Student: The target is a gamma-glutamylcyclotransferase AIG2-like domain-containing protein from Bacillales: MIPVFVYGTLLEGESNHHVVASYTLSSRPGVVYGKLYDCGDYPAIVLAGYGDGDLVEGWWLIVTEEGLARMDALEEYYGPGMPNDYERIWVRDARREEREGWIYAWADSRGCPAISGRSWRKYRESRQTVAERAPADPS

The starting antibody Fv is: VH: QVQLVQSGAEVKKPGASVKVSCKAFGYTFTDDLIHWVRQAPGQGLEWVGWIYPNIGKTNYAQKFQGRVTMTRDTSISTAYMELSRLRSDDTAVYYCARDELGKMELDIWGQGTMVTVSS VL: DIQMTQSPSSVSASVGDRVTIACRASESVTNLLNWYQQRPGKAPQLLIYAASKLQSGVPSRFSGSGSGTDFTLTINSLQPEDFATYYCQQDWLLPVTFGGGTKLEIK

Computed backbone of the complex, before any changes:
């Protein structure tokens, strides 16, 4: 039983949820301190210290060991000190420190633009809505 | 200050449906989960499910899957639980309760709604 | 599902007594366990969260302990208003589950 905070494409209704869906035993909303960055088709979080004021909305999943391994493969995490894309880091919920577990994060923004707001889903939906409105005949 | 106010008692026949409302006061309705918990006369507490009003996501206990629907209207800060194909053993007080996101407790409870299912 | 077992199912005690109520989970719930008090005819009220933390406004005669699978609610120096039914509840995994309750009755 392994807790993992997801905030991007692994969320239910997002493009990669299928990776973990069959291995998820429980899910619950949560928040962590950090900043979201727009990496195009997916986000990255850069974690912040407690009390920094920036919050990221997501979900605490409880997954099996196989579920975690599949998430590791997706995020290109190979272990401590390995040439990882995302790092798997232990984090606590910003509102409830007793809720803790893994998160996939970057050390820095890698030059990606910051996302305004707390939610990848809301940001993605807003960006999609603007793009769809552009080609419509205003008549 | 913070409170949940539920709709009044209901008397139903077997096979009918009931819809109980739960109006929130004194906090930002979309920030927190609303759980539904029932208690048959003289019995313990039984979890029915929850709704996250922000996005309308729900989770139901397996026993109620297919018979319960939880919804909300964020414009009036109100959650709803509808239970269909009622049976006599659905007779219970139905509570709504707030779960403040990330605190992991049911800290505010509604007054309860008695639903009686009898022929 | 995580089964929550409370013991005893009922207890008789006198004002001023110390009472201990146990709650056992069928598998670890870490410290994610809450205790509720329900007075006759009333909605439950949160007493203890995170196994051992008192909810605001709860008298210090209530205390909680435990982690993993074994948890205890202790009431020191019972008062007349403490005669109620007590429930434990885990929120580690869905579905949320409650213990069967412990009814505390006046002797």
């Amino acid at each position: 039983m392994i807790p993992v905070f997801v905030y991007g494409t692994l969320l239910e209704g997002e493009s990669n949820h299928h990776v973990v869906a069959s291995y998820t035993l429980s899910s619950r909303p949560g928040v962590v301190y950090g900043k979201l960055y727009d990496c195009g088709d997916y986000p990255a979080i850069v974690l912040a210290g407690y009390g920094d004021g920036d919050l990221v909305e997501g979900w605490w999943l409880i997954v099996t060991e196989e579920g975690l391994a599949r998430m590791d493969a997706l995020e290109e995490y190979y272990g401590p000190g390995m040439p990882n894309d995302y790092e798997r880091i232990w984090v606590r919920d910003a509102r409830r420190e007793e809720r803790e577990g893994w998160i996939y994060a970057w050390a820095d923004s890698r030059g990606c633009p910051a996302i305004s707001g707390r939610s990848w889903r809301k940001y993605r939906e807003s960006r999609q809505t603007v793009a769809e409105r552009a080609p419509a005949d205003p008549s | 200050q913070v409170q949940l106010v539920q709709s009044g008692a209901e008397v139903k026949k077997p096979g009918a449906s009931v819809k109980v409302s739960c109006k929130a006061f004194g906090y930002t309705f979309t920030d927190d989960l609303i759980h539904w918990v029932r208690q048959a006369p003289g019995q313990g507490l039984e979890w029915v499910g929850w709704i996250y009003p922000n996005i309308g996501k729900t989770n139901y206990a397996q026993k109620f899957q297919g018979r319960v629907t939880m919804t909300r209207d964020t414009s009036i800060s109100t959650a709803y639980m509808e239970l269909s194909r009622l049976r006599s053993d659905d007779t219970a007080v139905y509570y709504c309760a707030r779960d403040e996101l990330g605190k992991m407790e049911l800290d505010i409870w509604g007054q309860g709604t008695m639903v009686t299912v009898s022929s | 599902d995580i089964q929550m077992t409370q013991s005893p199912s009922s207890v008789s005690a006198s004002v001023g007594d110390r009472v201990t109520i146990a709650c056992r989970a069928s598998e670890s719930v870490t410290n994610l366990l809450n205790w509720y008090q329900q007075r006759p005819g009333k909605a439950p009220q949160l007493l203890i969260y995170a196994a051992s933390k008192l909810q605001s406004g709860v008298p210090s005669r209530f205390s909680g302990s435990g982690s993993g699978t074994d948890f205890t609610l202790t009431i020191n120096s019972l008062q007349p208003e403490d005669f109620a039914t007590y429930y434990c509840q885990q929120d580690w995994l869905l579905p949320v589950t409650f213990g069967g309750g412990t009814k505390l009755e006046i002797k």

Tutor: Every structure and every effect on binding described here comes from computation, not experiment.

Student: I'll number each chain sequentially, marking the binder's heavy and light chains H: and L: and leaving target residues bare. The first round is L:W92->Y in CDR-L3, where the tryptophan rests against P3 and I62. Is this variant a poorer binder than the starting template?

Tutor: Yes, it is predicted to be far poorer. No reliable bound arrangement emerges, so the tyrosine's contacts are unknown. Its smaller, more polar ring may cover that hydrophobic patch less well.

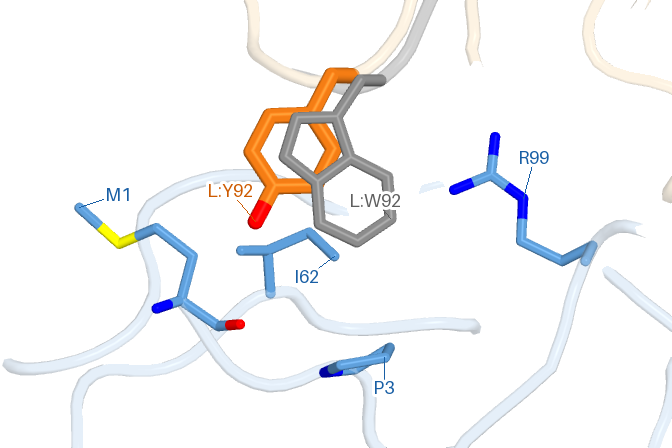
L:W92->Y beside M1, P3, I62 and R99, with the old side chain gray, the new one orange and target residues blue. These views use one predicted model apiece and draw its polar contacts as dashes; the text goes by what most predictions agree on, which may be fewer bonds.

Student: In CDR-H2, H:K57 forms a salt bridge with E12 and lies against W59. Does H:K57->S improve, impair or maintain binding?

Tutor: It likely maintains it, and the template stays unchanged. Serine only grazes W59 and gives up the E12 bridge, which therefore seems dispensable. Elsewhere, R28 loses its salt bridge with H:D99 and gains a backbone hydrogen bond with L:D91.

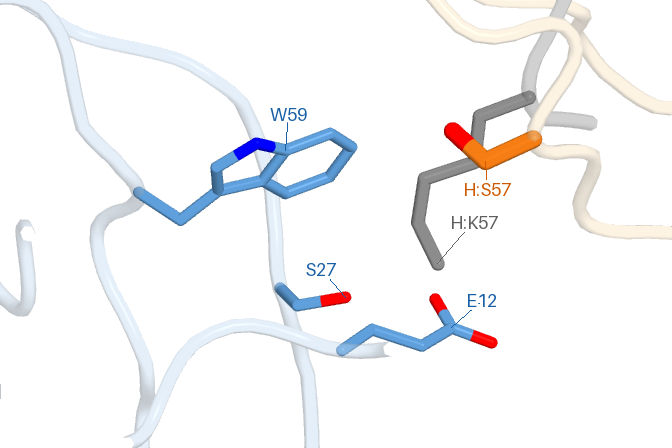
H:K57->S with the target's E12, S27 and W59.

Student: L:N31 in CDR-L1 sits against E98. After L:N31->K, does the antibody bind more or less avidly?

Tutor: More avidly, the prediction says, so this becomes the template. The lysine has no stable target contact. L:D91 gains a backbone hydrogen bond to R28, while H:D99 loses its bridge to R28 and H:M104 its packing against R96. These changes don't clearly explain the gain, though longer-range attraction to the acidic E98 might contribute.

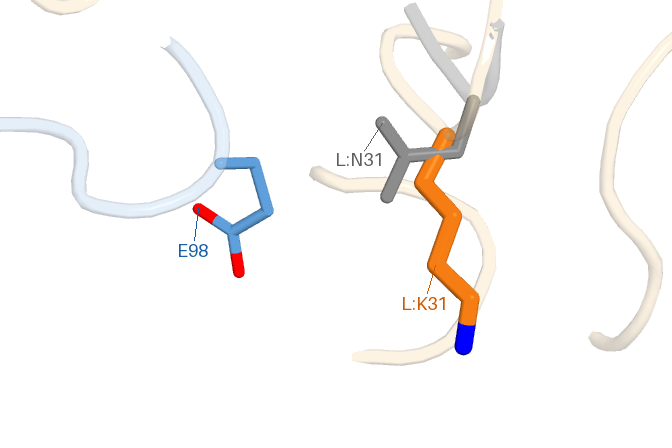
L:N31->K with the target's E98.

Student: Its neighbor L:L32 leans on E98 in this template. Does L:L32->N tend to improve or spoil binding?

Tutor: It is predicted to spoil it badly, so leucine stays. The antibody can no longer be placed on the target with confidence. Leucine may supply a nonpolar surface for the carbon stem of E98 that the polar asparagine cannot.

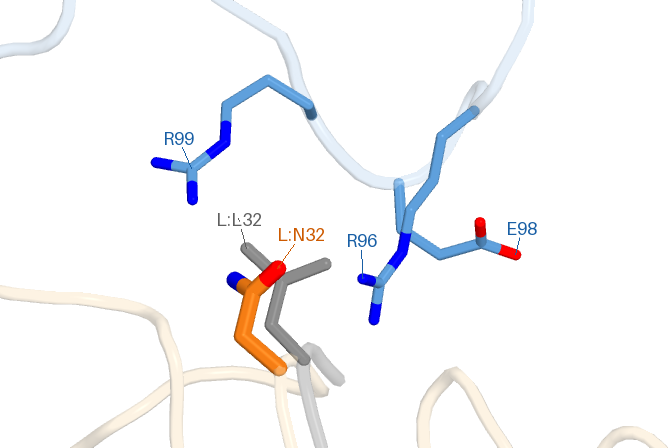
L:L32->N with the target's R96, E98 and R99.

Student: L:A50 in CDR-L2 also touches E98. How would binding shift with L:A50->F?

Tutor: It would likely weaken sharply, and alanine is kept. There is no trustworthy complex to inspect, but a phenyl ring plausibly overfills a space that suits a methyl group.

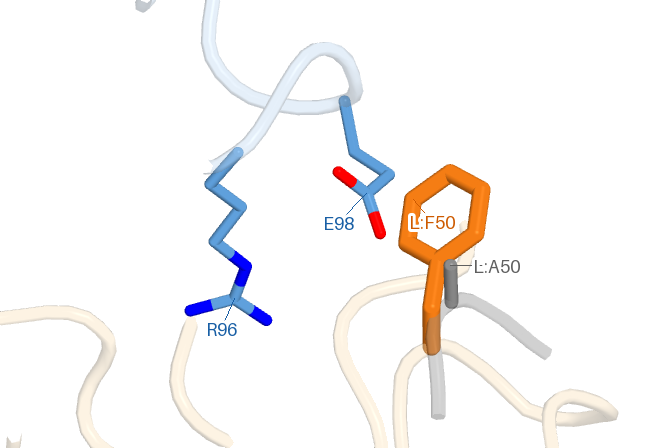
L:A50->F with the target's R96 and E98.

Student: In CDR-H3, H:L101 currently contacts V31. Is the H:L101->I variant a poorer binder than the template?

Tutor: No, it is predicted to be a far better one, and the mutation joins L:N31->K in the template. Isoleucine settles against P29 and G30 and makes a backbone hydrogen bond to R95. H:Y52 also gains a hydrogen bond to E57, and L:L94 now meets R28. Branching closer to the backbone restricts a residue's conformations, which may hold this loop in a shape that seats neighboring loops better too.

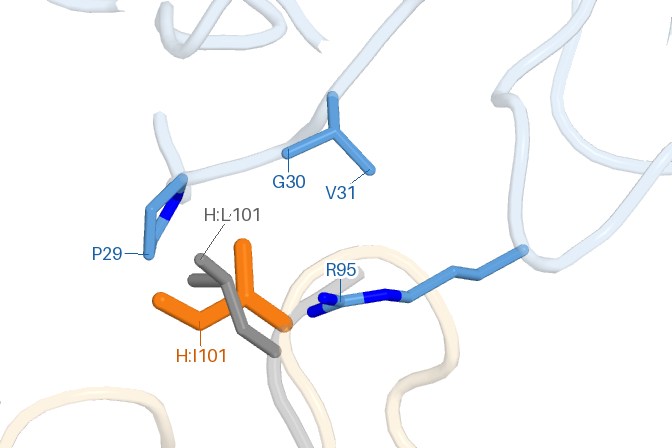
H:L101->I with the target's P29, G30, V31 and R95.

Student: L:W92 still covers P3 and I62. What is your estimate for L:W92->S: improved, impaired or maintained binding?

Tutor: Likely impaired, and severely, so tryptophan remains. As with tyrosine, no dependable binding mode appears. Since neither a smaller aromatic nor a small polar residue substitutes, this patch probably needs the broad indole surface.

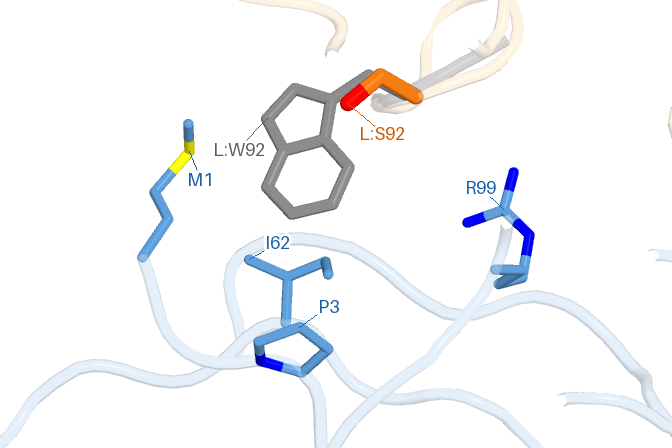
L:W92->S with the target's M1, P3, I62 and R99.

Student: H:K103 in CDR-H3 lies along R95 and makes a backbone hydrogen bond to R96. After H:K103->D, is binding more or less avid?

Tutor: Much less avid, according to the prediction, so lysine stays. Aspartate touches R96 but loses both the R95 packing and the backbone bond. The contacts of H:Y52 with E57 and L:L94 with R28 go too. An acid looks attractive beside arginines, but lysine's long, flexible chain may matter more here than complementary charge.

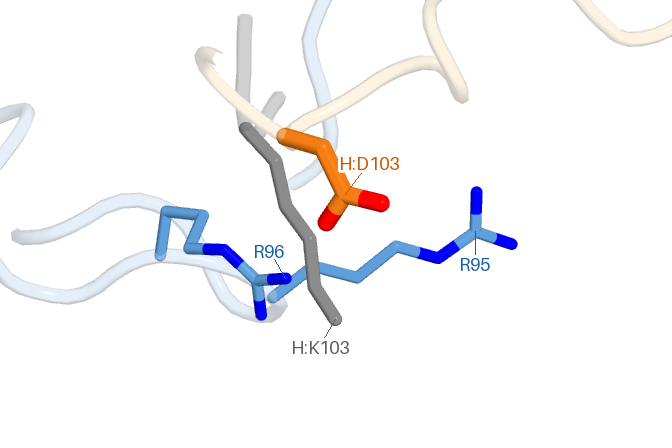
H:K103->D with the target's R95 and R96.

Student: From that same lysine against R95 and R96, does H:K103->R tend to improve or spoil binding?

Tutor: It is expected to spoil it, though less than aspartate, and is not kept. Arginine lies against R95 and hydrogen-bonds to its backbone, but brings positive charge close to R96. Meanwhile, H:I101 loses its backbone bond to R95. Lysine perhaps offers the reach that aspartate lacks without pushing a bulky charged group toward R96.

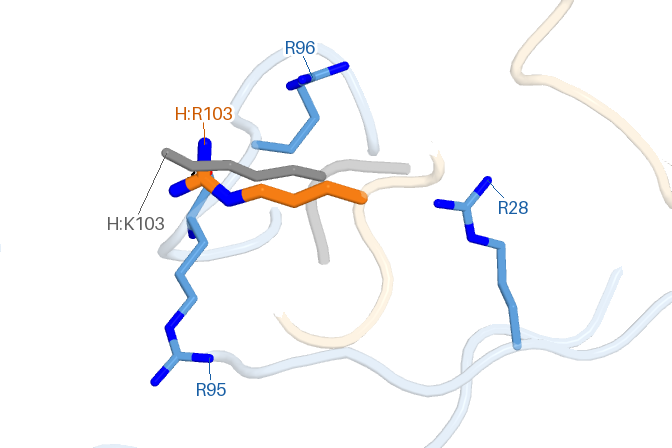
H:K103->R with the target's R28, R95 and R96.

Student: Back at H:K57, which pairs with E12 and rests on W59, how would binding shift with H:K57->L?

Tutor: It would probably weaken a great deal, so the template keeps lysine. Leucine retains contact with W59 and loses the E12 bridge. Serine loses that bridge harmlessly, so the contacts alone don't explain this. A branched hydrophobic group may be awkward near E12 where polar ones are tolerated, though serine's result comes from an earlier template.

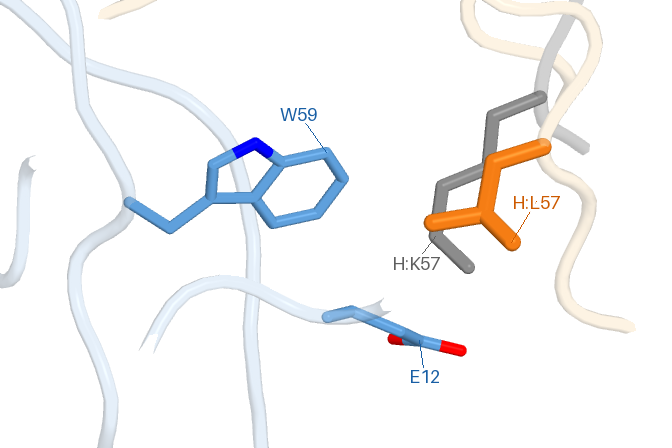
H:K57->L with the target's E12 and W59.

Student: The framework residue L:Y49 just brushes R96. Is the L:Y49->F variant a poorer binder than the template?

Tutor: No, it is computed to be about equivalent, and tyrosine stays. Phenylalanine rests against R96, suggesting that the hydroxyl adds little.

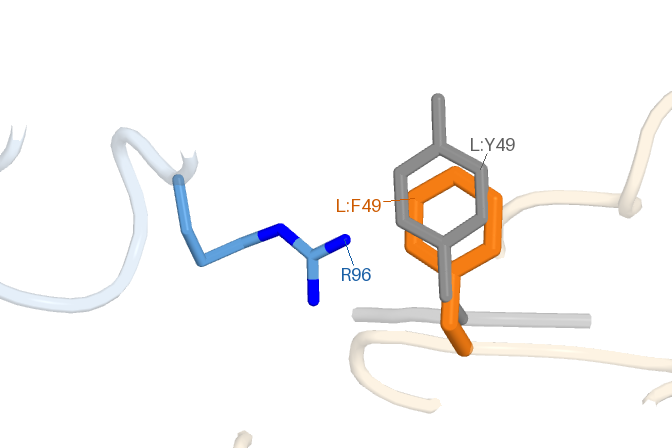
L:Y49->F with the target's R96.

Student: H:D31 in CDR-H1 forms a salt bridge with R118. Would you expect H:D31->E to improve, impair or maintain binding?

Tutor: It likely maintains it, leaving the template as it is. Glutamate keeps the charge but finds no lasting partner. The bridge may contribute little, as is common for ion pairs exposed to water.

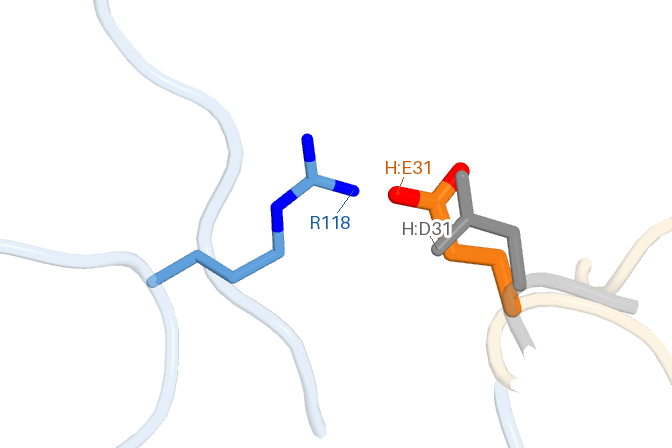
H:D31->E with the target's R118.

Student: H:G102 in CDR-H3 lightly skims P29, G30, D93, R96 and R99. After H:G102->F, does the antibody bind more or less avidly?

Tutor: Far less avidly, as modelled, so glycine is retained. Phenylalanine reaches V31 and R95, but the hydrogen bonds from H:Y52 to E57 and H:I101 to R95 disappear, along with the packing of L:L94 against R28. Glycine probably lets the loop nestle close, whereas a large ring props it away.

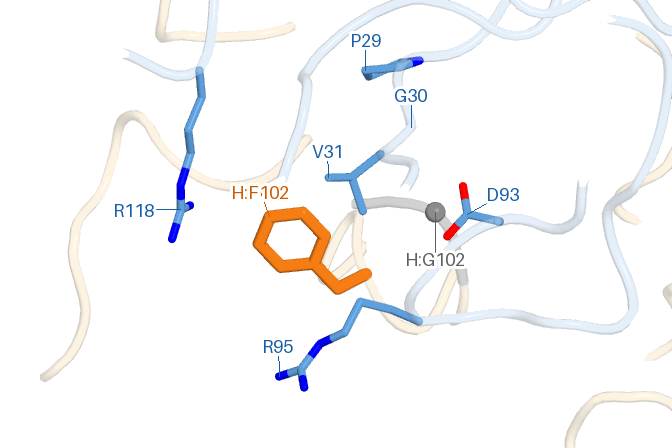
H:G102->F with the target's P29, G30, V31, D93, R95 and R118.

Student: Further along CDR-H3, H:E105 has a salt bridge with R96. Does H:E105->D tend to improve or spoil binding?

Tutor: It seems to do neither in the prediction, and glutamate stays. The shorter acid still bridges to R96, so charge may count for more than length. Elsewhere, H:D99 regains its bridge to R28, while H:M104 stops packing against that arginine.

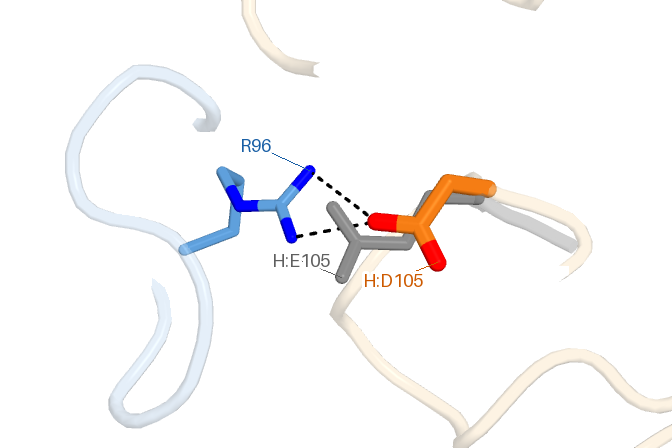
H:E105->D with the target's R96.

Student: Returning to L:Y49 and its glancing contact with R96, how would binding shift with L:Y49->Q?

Tutor: It would likely weaken, so the mutation is left out. Glutamine holds no steady contact, and H:E105 loses its bridge to R96, although H:M104 gains a backbone hydrogen bond there. With phenylalanine tolerated, an aromatic ring may help position R96 for that bridge.

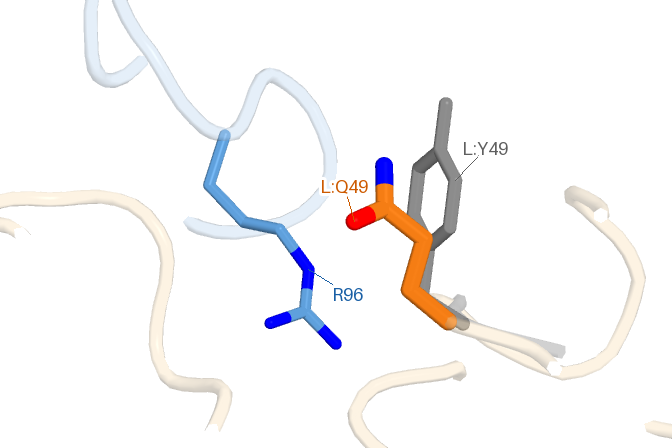
L:Y49->Q with the target's R96.

Student: Which design ranks best overall?

Tutor: The one carrying L:N31->K and H:L101->I, which has a confidently modelled interface and is predicted to bind far better than the start: VH: QVQLVQSGAEVKKPGASVKVSCKAFGYTFTDDLIHWVRQAPGQGLEWVGWIYPNIGKTNYAQKFQGRVTMTRDTSISTAYMELSRLRSDDTAVYYCARDEIGKMELDIWGQGTMVTVSS VL: DIQMTQSPSSVSASVGDRVTIACRASESVTKLLNWYQQRPGKAPQLLIYAASKLQSGVPSRFSGSGSGTDFTLTINSLQPEDFATYYCQQDWLLPVTFGGGTKLEIK

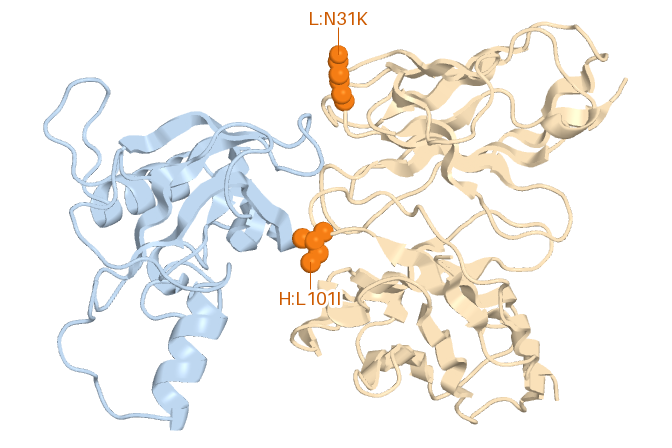
The final complex, with the target pale blue, the binder pale orange, and L:K31 and H:I101 as orange spheres.

Student: What does this target want from a binder?

Tutor: The predictions favor a close fit of CDR-H3 against the strand at R28 to V31 and the loop at R95 to R99. That means isoleucine over leucine at H:101, glycine at H:102 and lysine at H:103, with either acid at H:105 to meet R96. In the light chain, they favor tryptophan at L:92 over the P3 and I62 patch, nonpolar leucine at L:32 and small alanine at L:50 against E98, and an aromatic ring at L:49. Lysine is preferred to asparagine at L:31, even without a stable contact.

They disfavor bulky rings at H:102 and L:50, smaller residues at L:92, polar amides at L:32 and L:49, and leucine at H:57, where lysine or serine is tolerated. Charge pairing alone is a poor guide: the bridges to E12 and R118 can each be lost at little computed cost, while aspartate at H:103, right beside the target's arginines, is predicted to weaken binding greatly.